User: The target is a toxin-antitoxin system antitoxin component, a ribbon-helix-helix domain protein from Peptoniphilaceae: MDKEKTIDIIAKDMSISKEDAQRMYENIGSFSDILKKAVVGYFNGERKNYSYKGVSIKDIMEKENASYLNAIFSMDLLMKNPEILQFYDKFTFKKDRVIGKND

The starting antibody Fv, numbered sequentially along each chain, is: VH: QVQLQQSGAELMKPGASVKISCKATGYTITDSDMEWVKQRPGHGLEWIGEINPEFDVTNYNEKFKGKATFTADTSSNTAYMQLSSLTSEDSAVYYCARLEPGYGKGEYYWGQGTSVTVSS VL: DIKMTQSPSSMYASLGERVTITCKASQDVVLGVSWFQQKPGKSPKTLIYRTDRLADGVPSRFSGSGSGQDYSLTISSLEYEDMGIYYCLQTWGDPPTFGSGTKLEIK

Folding the sequences together gives this model.
């Protein structure tokens, strides 16, 4: 799948600008191997689950009413900032935090 | 009802390999990671590592790299751990375990244990 | 690795006594600890998770507390069925590590 089509799908899935979707596309390169596999699976129509320290992609989808793709990006944020787990019931994966807009 | 049923006790010679199975019922093993734990008599519990059965991704405790190998068969809902080049230090009870996923959860479900005895 | 130092390693207590078992981490464990009970010939059973949350079906005489590096499990009034070995676990650091265990016996 070419880069531009991938960015368009991210933008539509997450209801964000193409500029923000492009930044998110570029961020995939920093994902762990399992989350990179999850992204590839998403574009192949898969919706596989992964659990990090007791929180899964499906848990994030339910808690945030988020798409699977959005939950993958939220999981990456969680894995890079694991201290969030102590406040998970009170923490919200806001789009600005997930897309990294404010820096 | 979640249950993890492990294979039976093993009597092994030094240098051999053993493969322990862990069959899950009451849930699908692709829903969470399967973890493996070693318990030597009088020595407590050691985390060996984990496998994500759906992505086939493993994470090993550095102490057990090269000793333990995890696999899973999603069609039979069964996880496996192979121990290679057995020594007397490998004589232990081995557990498979599953951490129930989800915030507000934290309960482990354990297999009944598999005793491995390596004769000297 | 985060070392979990559990005290005492063994103890005797009388029925009805208040029992406290401690677990000290070599560094802060942000997610707290879980506590397990293991009876002879049985697999471990979760008592407490996330430091102070009681697992389903566990009697209310069990409680947990602590923060940072220092954690404890308390049995408010010891019963005969509470005999066994108790372990703490941290999952913040990689790898997860267990305490060395506390054997609790009735005198």
């Amino acid at each position: 799948m070419d880069k531009e089509k991938t960015i368009d799908i991210i933008a539509k899935d997450m209801s964000i600008s193409k500029e923000d979707a492009q930044r998110m596309y570029e961020n995939i390169g920093s994902f762990s191997d399992i989350l990179k596999k999850a992204v590839v699976g998403y574009f192949n129509g898969e919706r596989k689950n992964y659990s990090y320290k007791g929180v899964s992609i499906k848990d994030i989808m339910e808690k945030e009413n988020a798409s699977y793709l959005n939950a993958i990006f939220s999981m990456d944020l969680l894995m890079k900032n694991p201290e969030i787990l102590q406040f998970y019931d009170k923490f919200t994966f806001k789009k600005d935090r997930v897309i990294g807009k404010n820096d | 009802q979640v249950q993890l049923q492990q294979s039976g006790a093993e009597l092994m010679k030094p240098g051999a390999s053993v493969k322990i199975s862990c069959k899950a019922t009451g849930y699908t093993i692709t829903d969470s990671d399967m973890e493996w734990v070693k318990q030597r008599p009088g020595h407590g519990l050691e985390w060996i590592g984990e496998i994500n059965p759906e992505f086939d991704v493993t994470n090993y405790n550095e102490k057990f790299k090269g000793k333990a190998t995890f696999t899973a068969d999603t069609s039979s809902n069964t996880a496996y751990m192979q121990l290679s080049s057995l020594t007397s230090e490998d004589s232990a009870v081995y557990y498979c375990a599953r951490l129930e996923p989800g915030y507000g959860k934290g309960e482990y479900y354990w297999g009944q244990g598999t005793s491995v005895t390596v004769s000297s | 690795d985060i070392k979990m130092t559990q005290s005492p390693s063994s103890m005797y207590a009388s029925l009805g006594e208040r029992v406290t078992i401690t677990c000290k981490a070599s560094q802060d464990v942000v997610l707290g600890v879980s506590w397990f009970q293991q009876k002879p010939g049985k697999s471990p059973k979760t008592l407490i998770y996330r430091t102070d949350r009681l697992a389903d079906g566990v009697p209310s005489r069990f409680s947990g507390s602590g923060s940072g590096q220092d954690y404890s499990l308390t049995i408010s009034s010891l019963e005969y069925e509470d005999m066994g070995i108790y372990y703490c676990l941290q999952t913040w650091g990689d790898p997860p590590t267990f305490g060395s265990g506390t054997k609790l016996e009735i005198k």

Advisor: All structures and binding effects here are computed predictions rather than measurements.

User: Would VH D31L/G102S hurt how this binder sticks to the target?

Advisor: No, it is predicted to help. In CDR-H1, position 31 only grazes target N49 with either side chain. In CDR-H3, S102 gives up glycine's backbone hydrogen bond to target D59, while VH E100 gains packing on target K53. That packing may contribute, but neither mutation can be credited alone. This mutant becomes the running best.

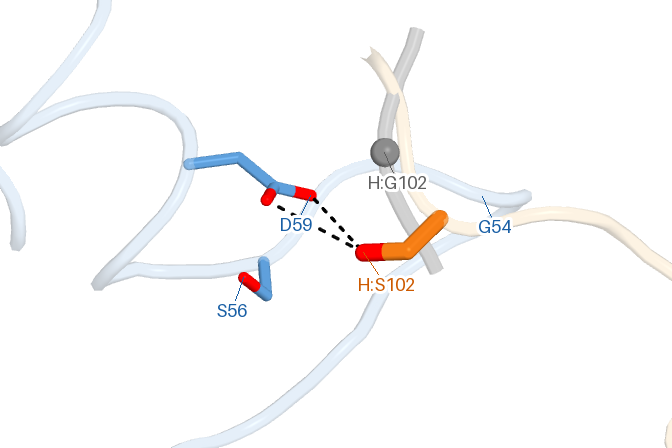
VH G102S near target G54, S56 and D59, with the old side chain gray, the new one orange and target residues blue. Dashes in these pictures mark polar contacts in a single prediction; the description keeps to bonds found in a majority of the models.

User: Classify the effect of VH Y103S with VL R53K on binding.

Advisor: Sharply decreased, by prediction, with no reliable pose. VH Y103 packs on target Y88 and forms a backbone hydrogen bond with target G54, while VL R53 in CDR-L2 makes a salt bridge with target D89. Serine lacks the ring and lysine offers a different charge geometry, so either could be responsible.

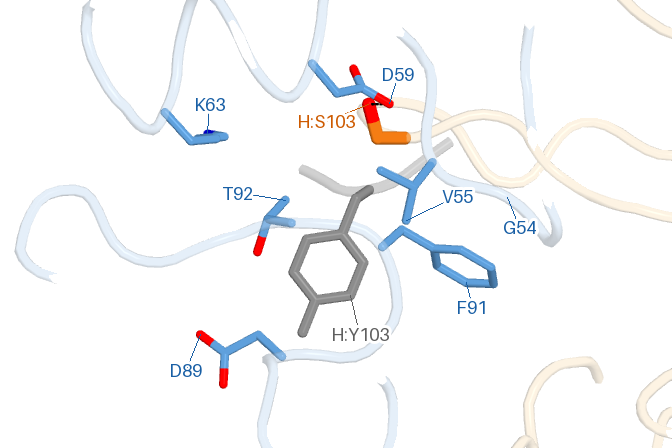
VH Y103S with target residues including G54, V55 and D89.

User: Should VH E54Y go into the affinity-maturation round?

Advisor: No, it is predicted to undermine binding badly and leaves the pose uncertain. E54 in CDR-H2 lies against target K48 and hydrogen-bonds to it and to the backbone of target N49. A bulky, neutral ring probably cannot reproduce glutamate's fit on this basic loop.

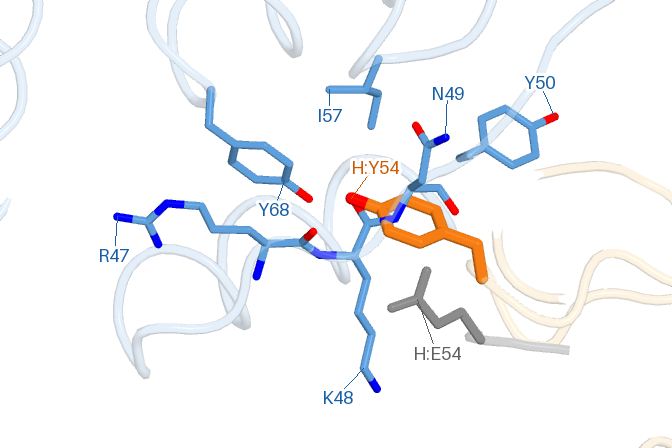
VH E54Y, overlaid on the earlier design's pose, near target R47, K48 and N49.

User: Is VH T28S/L99I bad news for binding?

Advisor: No, it is predicted to be good news. Neither position, in CDR-H1 and CDR-H3 respectively, holds a lasting target contact before or after. VH N52 gains packing on target Y50, so the benefit may come indirectly through loop shape. Both mutations join the running best.

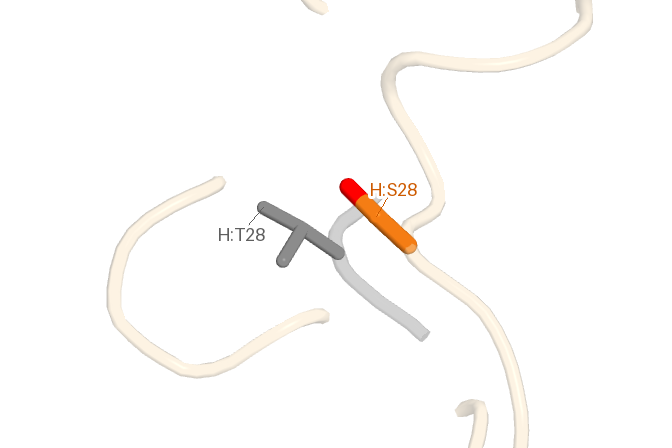
VH T28S, with no target residue close enough to draw.

User: Is VH S32A/S102Y a stronger binder, a weaker binder or no change?

Advisor: A weaker binder in the prediction. Position 32 in CDR-H1 brushes target S51 either way. Y102 replaces a glancing contact with target G54 by a hydrogen bond to target D59. The contacts do not explain the decline.

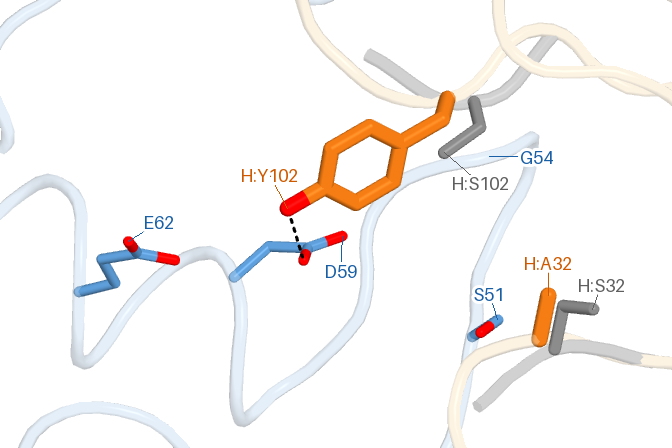
VH S102Y and S32A near target S51, G54, D59 and E62.

User: Would VH T30N/Y103H hurt binding?

Advisor: Yes, it is predicted to hurt greatly, and no dependable pose emerges. T30 in CDR-H1 only skims target N49, whereas Y103 rests on target V55, L85 and Y88. A smaller, more polar histidine probably covers that hydrophobic patch poorly, though T30N may share the blame.

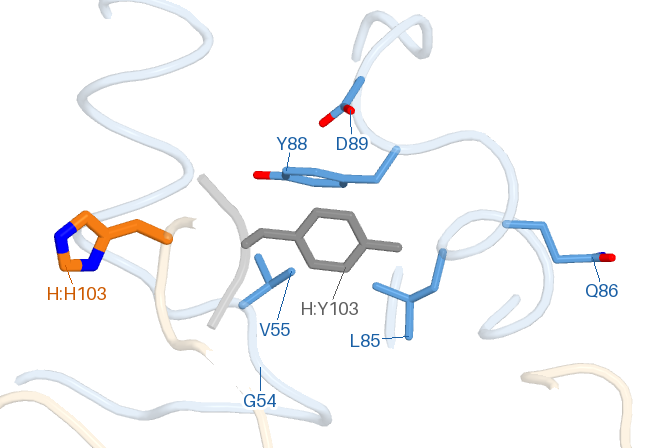
VH Y103H, overlaid on the earlier design's pose, near target V55, L85 and Y88.

User: How would you classify binding for VH Y103F with VL L31P?

Advisor: Greatly decreased in the model, with the pose unresolved. Phenylalanine keeps the ring but drops the hydroxyl. Proline removes the leucine that packs on target L85 and may distort CDR-L1, so this mutant does not show that the hydroxyl itself is needed.

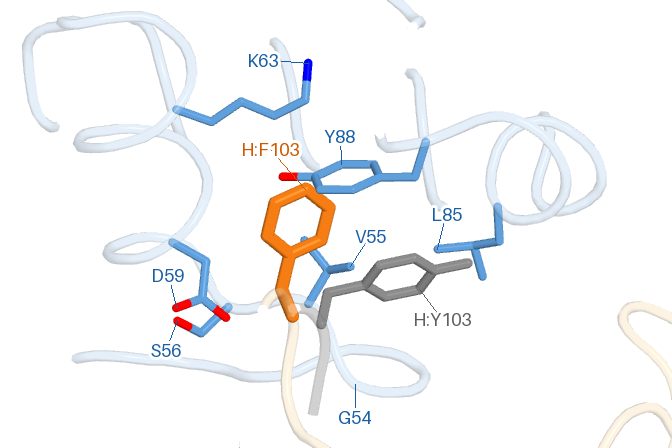
VH Y103F, overlaid on the earlier design's pose, near target G54, V55, L85 and Y88.

User: Does VH D33G/Y103E belong in affinity maturation?

Advisor: No, predicted binding falls steeply, and the antibody has no convincing placement. D33 has only a faint contact with target S51, but glycine could loosen CDR-H1. E103 would bring a charge to the hydrophobic patch that tyrosine covers, a likely poor match.

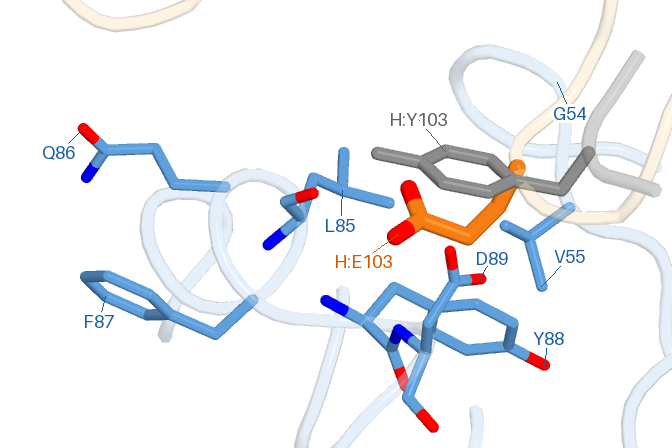
VH Y103E, overlaid on the earlier design's pose, near target L85, Y88 and D89.

User: Is VH F55W/S102W bad news for the binder?

Advisor: Yes, very bad news for predicted binding. W55 in CDR-H2 keeps phenylalanine's packing on target I34, K37, A38, K48 and Y50, and hydrogen-bonds to the target N49 backbone. W102 reaches target K53, G54, V55 and L85, and VL R50 gains a salt bridge with target D89.

However, VH N52 loses its hydrogen bond to target N49, VH V57 leaves target I34, and VH E100 leaves target K53. The larger rings seem to make their contacts by displacing their neighbors.

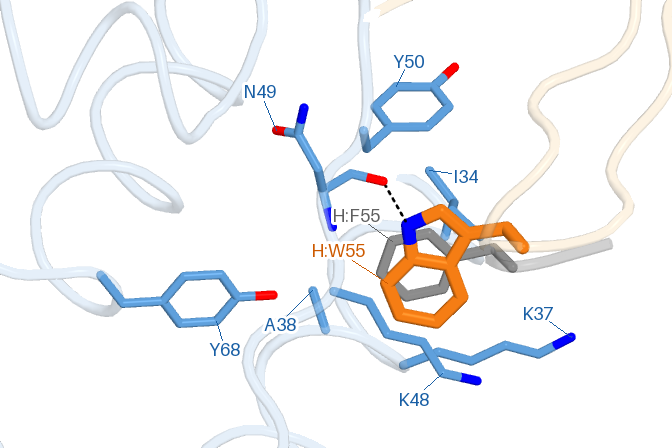
VH F55W among target I34, K37, A38, K48 and Y50.

User: Which bin fits VH F55L/S102R: stronger, weaker or no change?

Advisor: Much weaker, as predicted, with no trustworthy pose. Leucine has less surface to fill the site that F55 occupies between target I34 and Y50. Arginine adds bulk and charge where S102 merely brushes target G54. Their effects cannot be separated.

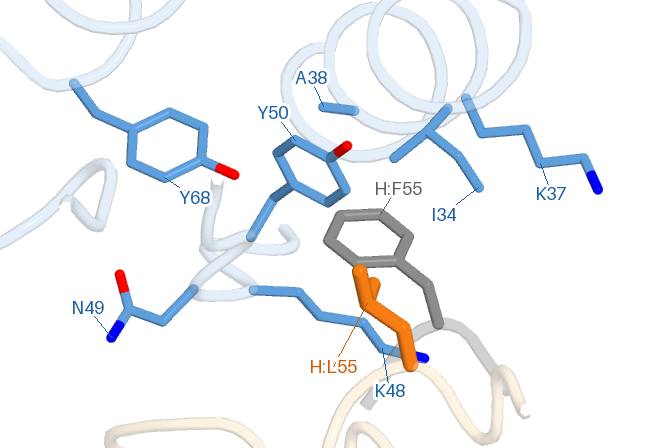
VH F55L among target I34, K37, A38, K48 and Y50.

User: Would VH P101L hurt how the antibody sticks?

Advisor: Yes, it is expected to hurt a lot. P101 in CDR-H3 lightly touches target K53 and G54. Leucine packs on G54, and VH Y103 picks up target K63. But VH N52 and E54 lose their hydrogen bonds to the target N49 backbone, and N52 leaves target Y50. Proline probably holds CDR-H3 in a shape that lets CDR-H2 seat properly.

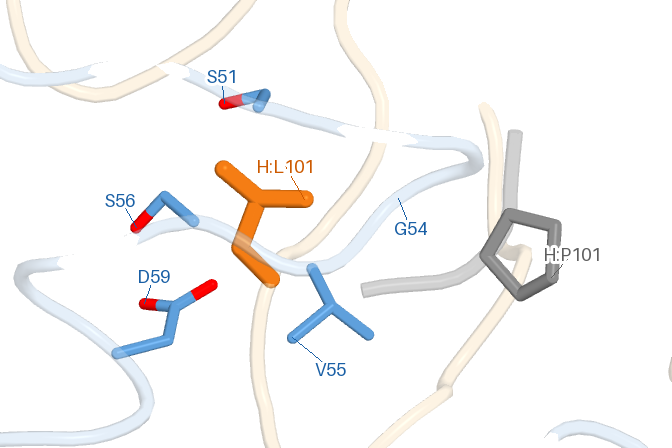
VH P101L near target G54, V55 and D59, with the old binder overlaid on the new pose.

User: Is binding increased, decreased or unchanged with VH E100R?

Advisor: Greatly increased, according to the prediction. Like glutamate, R100 in CDR-H3 packs on target K53, although it now puts like charges close together. VL R50 gains a salt bridge with target D89, while VL T91 loses its backbone hydrogen bond to target K53. Arginine's long side chain may seat the loops better, but the contacts do not fully explain the gain. This mutant becomes the running best.

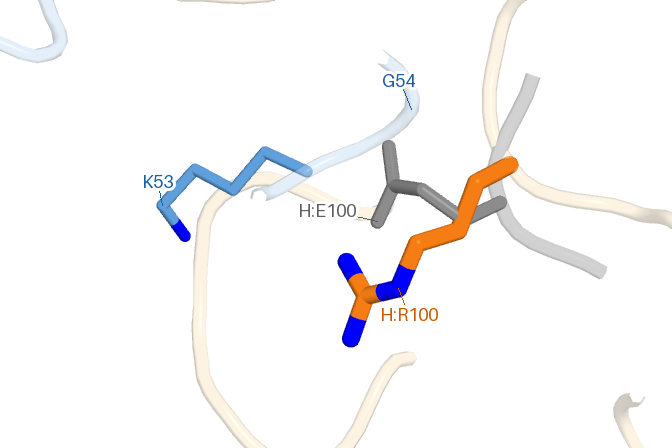
VH E100R beside target K53 and G54.

User: Should VH R100E/P101Y go into affinity maturation?

Advisor: No, it is predicted to weaken binding severely. The restored E100 has no stable target contact, and Y101 only grazes target G54, V55 and D59. VL T91 regains its bond to target K53, but VH Y103 comes away from target G54, V55 and Y88. Both mutations are suspect, since each removes a residue favored in a single-mutation comparison.

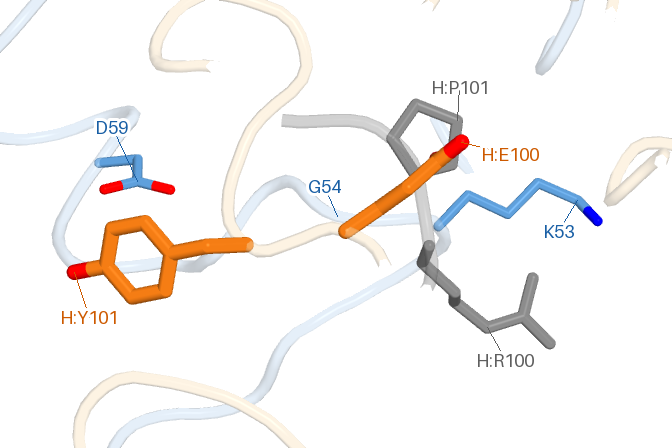
VH P101Y and R100E near target K53, G54 and D59, with the old binder overlaid on the new pose.

User: Is VH N52E/Y103T bad news?

Advisor: Yes, predicted binding is far worse, with no settled pose. Glutamate introduces charge where N52 in CDR-H2 packs on target Y50. Threonine is probably too short to span target G54, V55, L85 and Y88 as Y103 does.

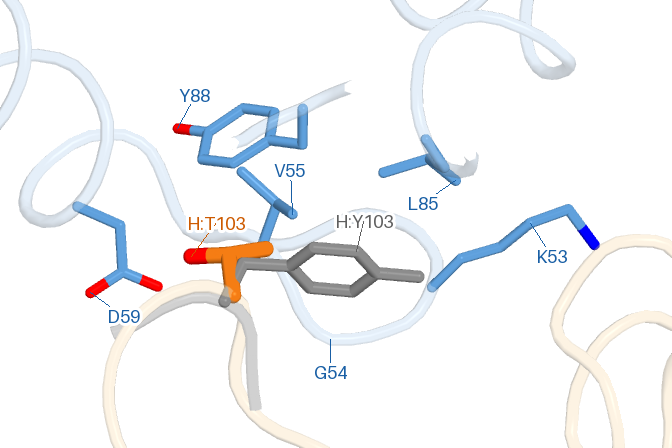
VH Y103T near target G54, V55, L85 and Y88.

User: Sort VH T30D with VL T91D as stronger, weaker or no change.

Advisor: Far weaker in the model, and its placement is uncertain. In the running best, VH T30 makes a backbone hydrogen bond to target N49, and VL T91 in CDR-L3 skims target K53. Aspartate could disturb either loop, but these contacts do not single out a cause.

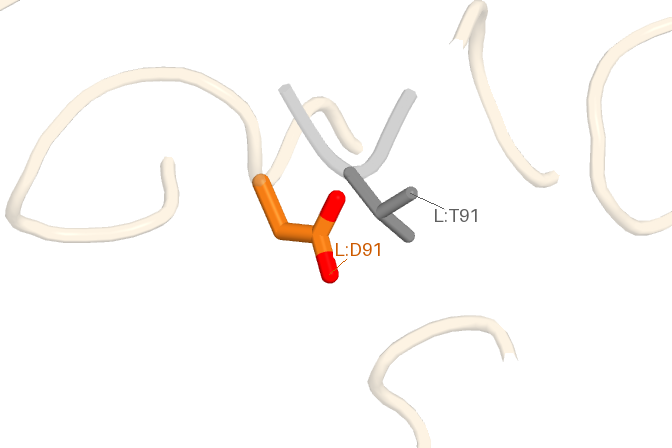
VL T91D, with no target residue close enough to draw.

User: Would VH N52Y/E54D hurt binding?

Advisor: Yes, a large loss is predicted, without a credible pose. Tyrosine may crowd target Y50 where N52 fits. Aspartate keeps the charge of E54 but may be too short to lie along target K48 and reach the N49 backbone.

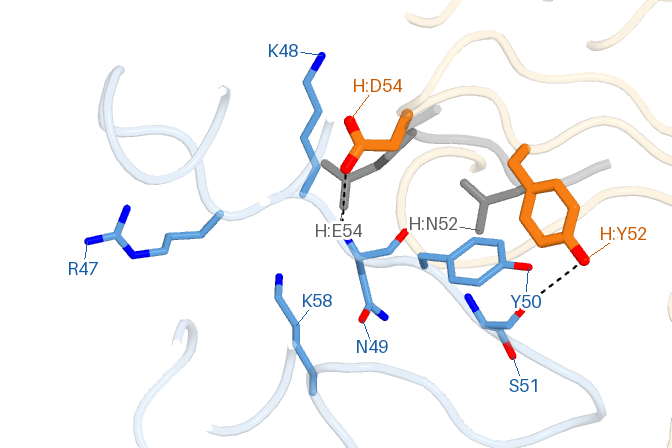
VH N52Y and E54D near target K48, N49 and Y50.

User: Which design is best overall, and what does this target want?

Advisor: The best carries VH T28S/D31L/L99I/E100R/G102S with VL unchanged. It is predicted to bind far better than the start, with a confidently modelled interface: VH: QVQLQQSGAELMKPGASVKISCKATGYSITLSDMEWVKQRPGHGLEWIGEINPEFDVTNYNEKFKGKATFTADTSSNTAYMQLSSLTSEDSAVYYCARIRPSYGKGEYYWGQGTSVTVSS VL: DIKMTQSPSSMYASLGERVTITCKASQDVVLGVSWFQQKPGKSPKTLIYRTDRLADGVPSRFSGSGSGQDYSLTISSLEYEDMGIYYCLQTWGDPPTFGSGTKLEIK

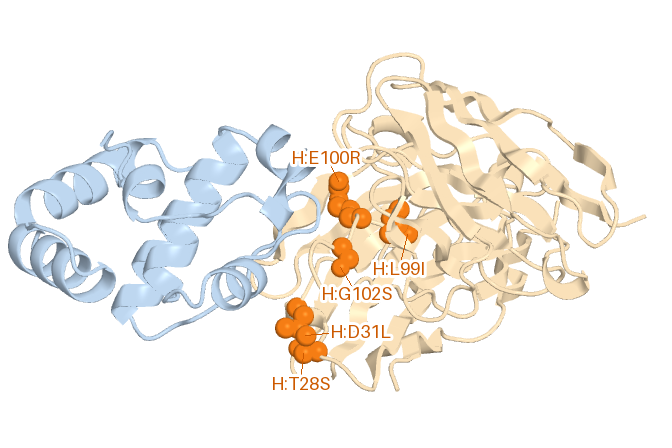
The whole final complex, with the target pale blue, the binder pale orange and side chains that differ from the start as orange spheres.

The predictions favor keeping CDR-H2 intact: compact N52 against target Y50, glutamate at 54 along target K48 and N49, and F55 and V57 providing hydrophobic cover around target I34. In CDR-H3 they favor arginine at 100 beside target K53, proline at 101, a small serine at 102, and tyrosine at 103 across target V55, L85 and Y88. Every replacement of VH F55 or Y103 fares badly, though always alongside another mutation.

In the modelled VL interface, hydrophobic V30, L31 and W92 cover the target helix from P82 to Q86, while R50 and R53 pair with target D89.

The predictions argue against bulkier side chains at VH 52, 54, 55, 101 and 102 and against shrinking VH Y103, with the clearest evidence coming from the single mutations E54Y and P101L. They also discourage gaining a local contact at the cost of those that hold CDR-H2 on the target's K48 to Y50 loop.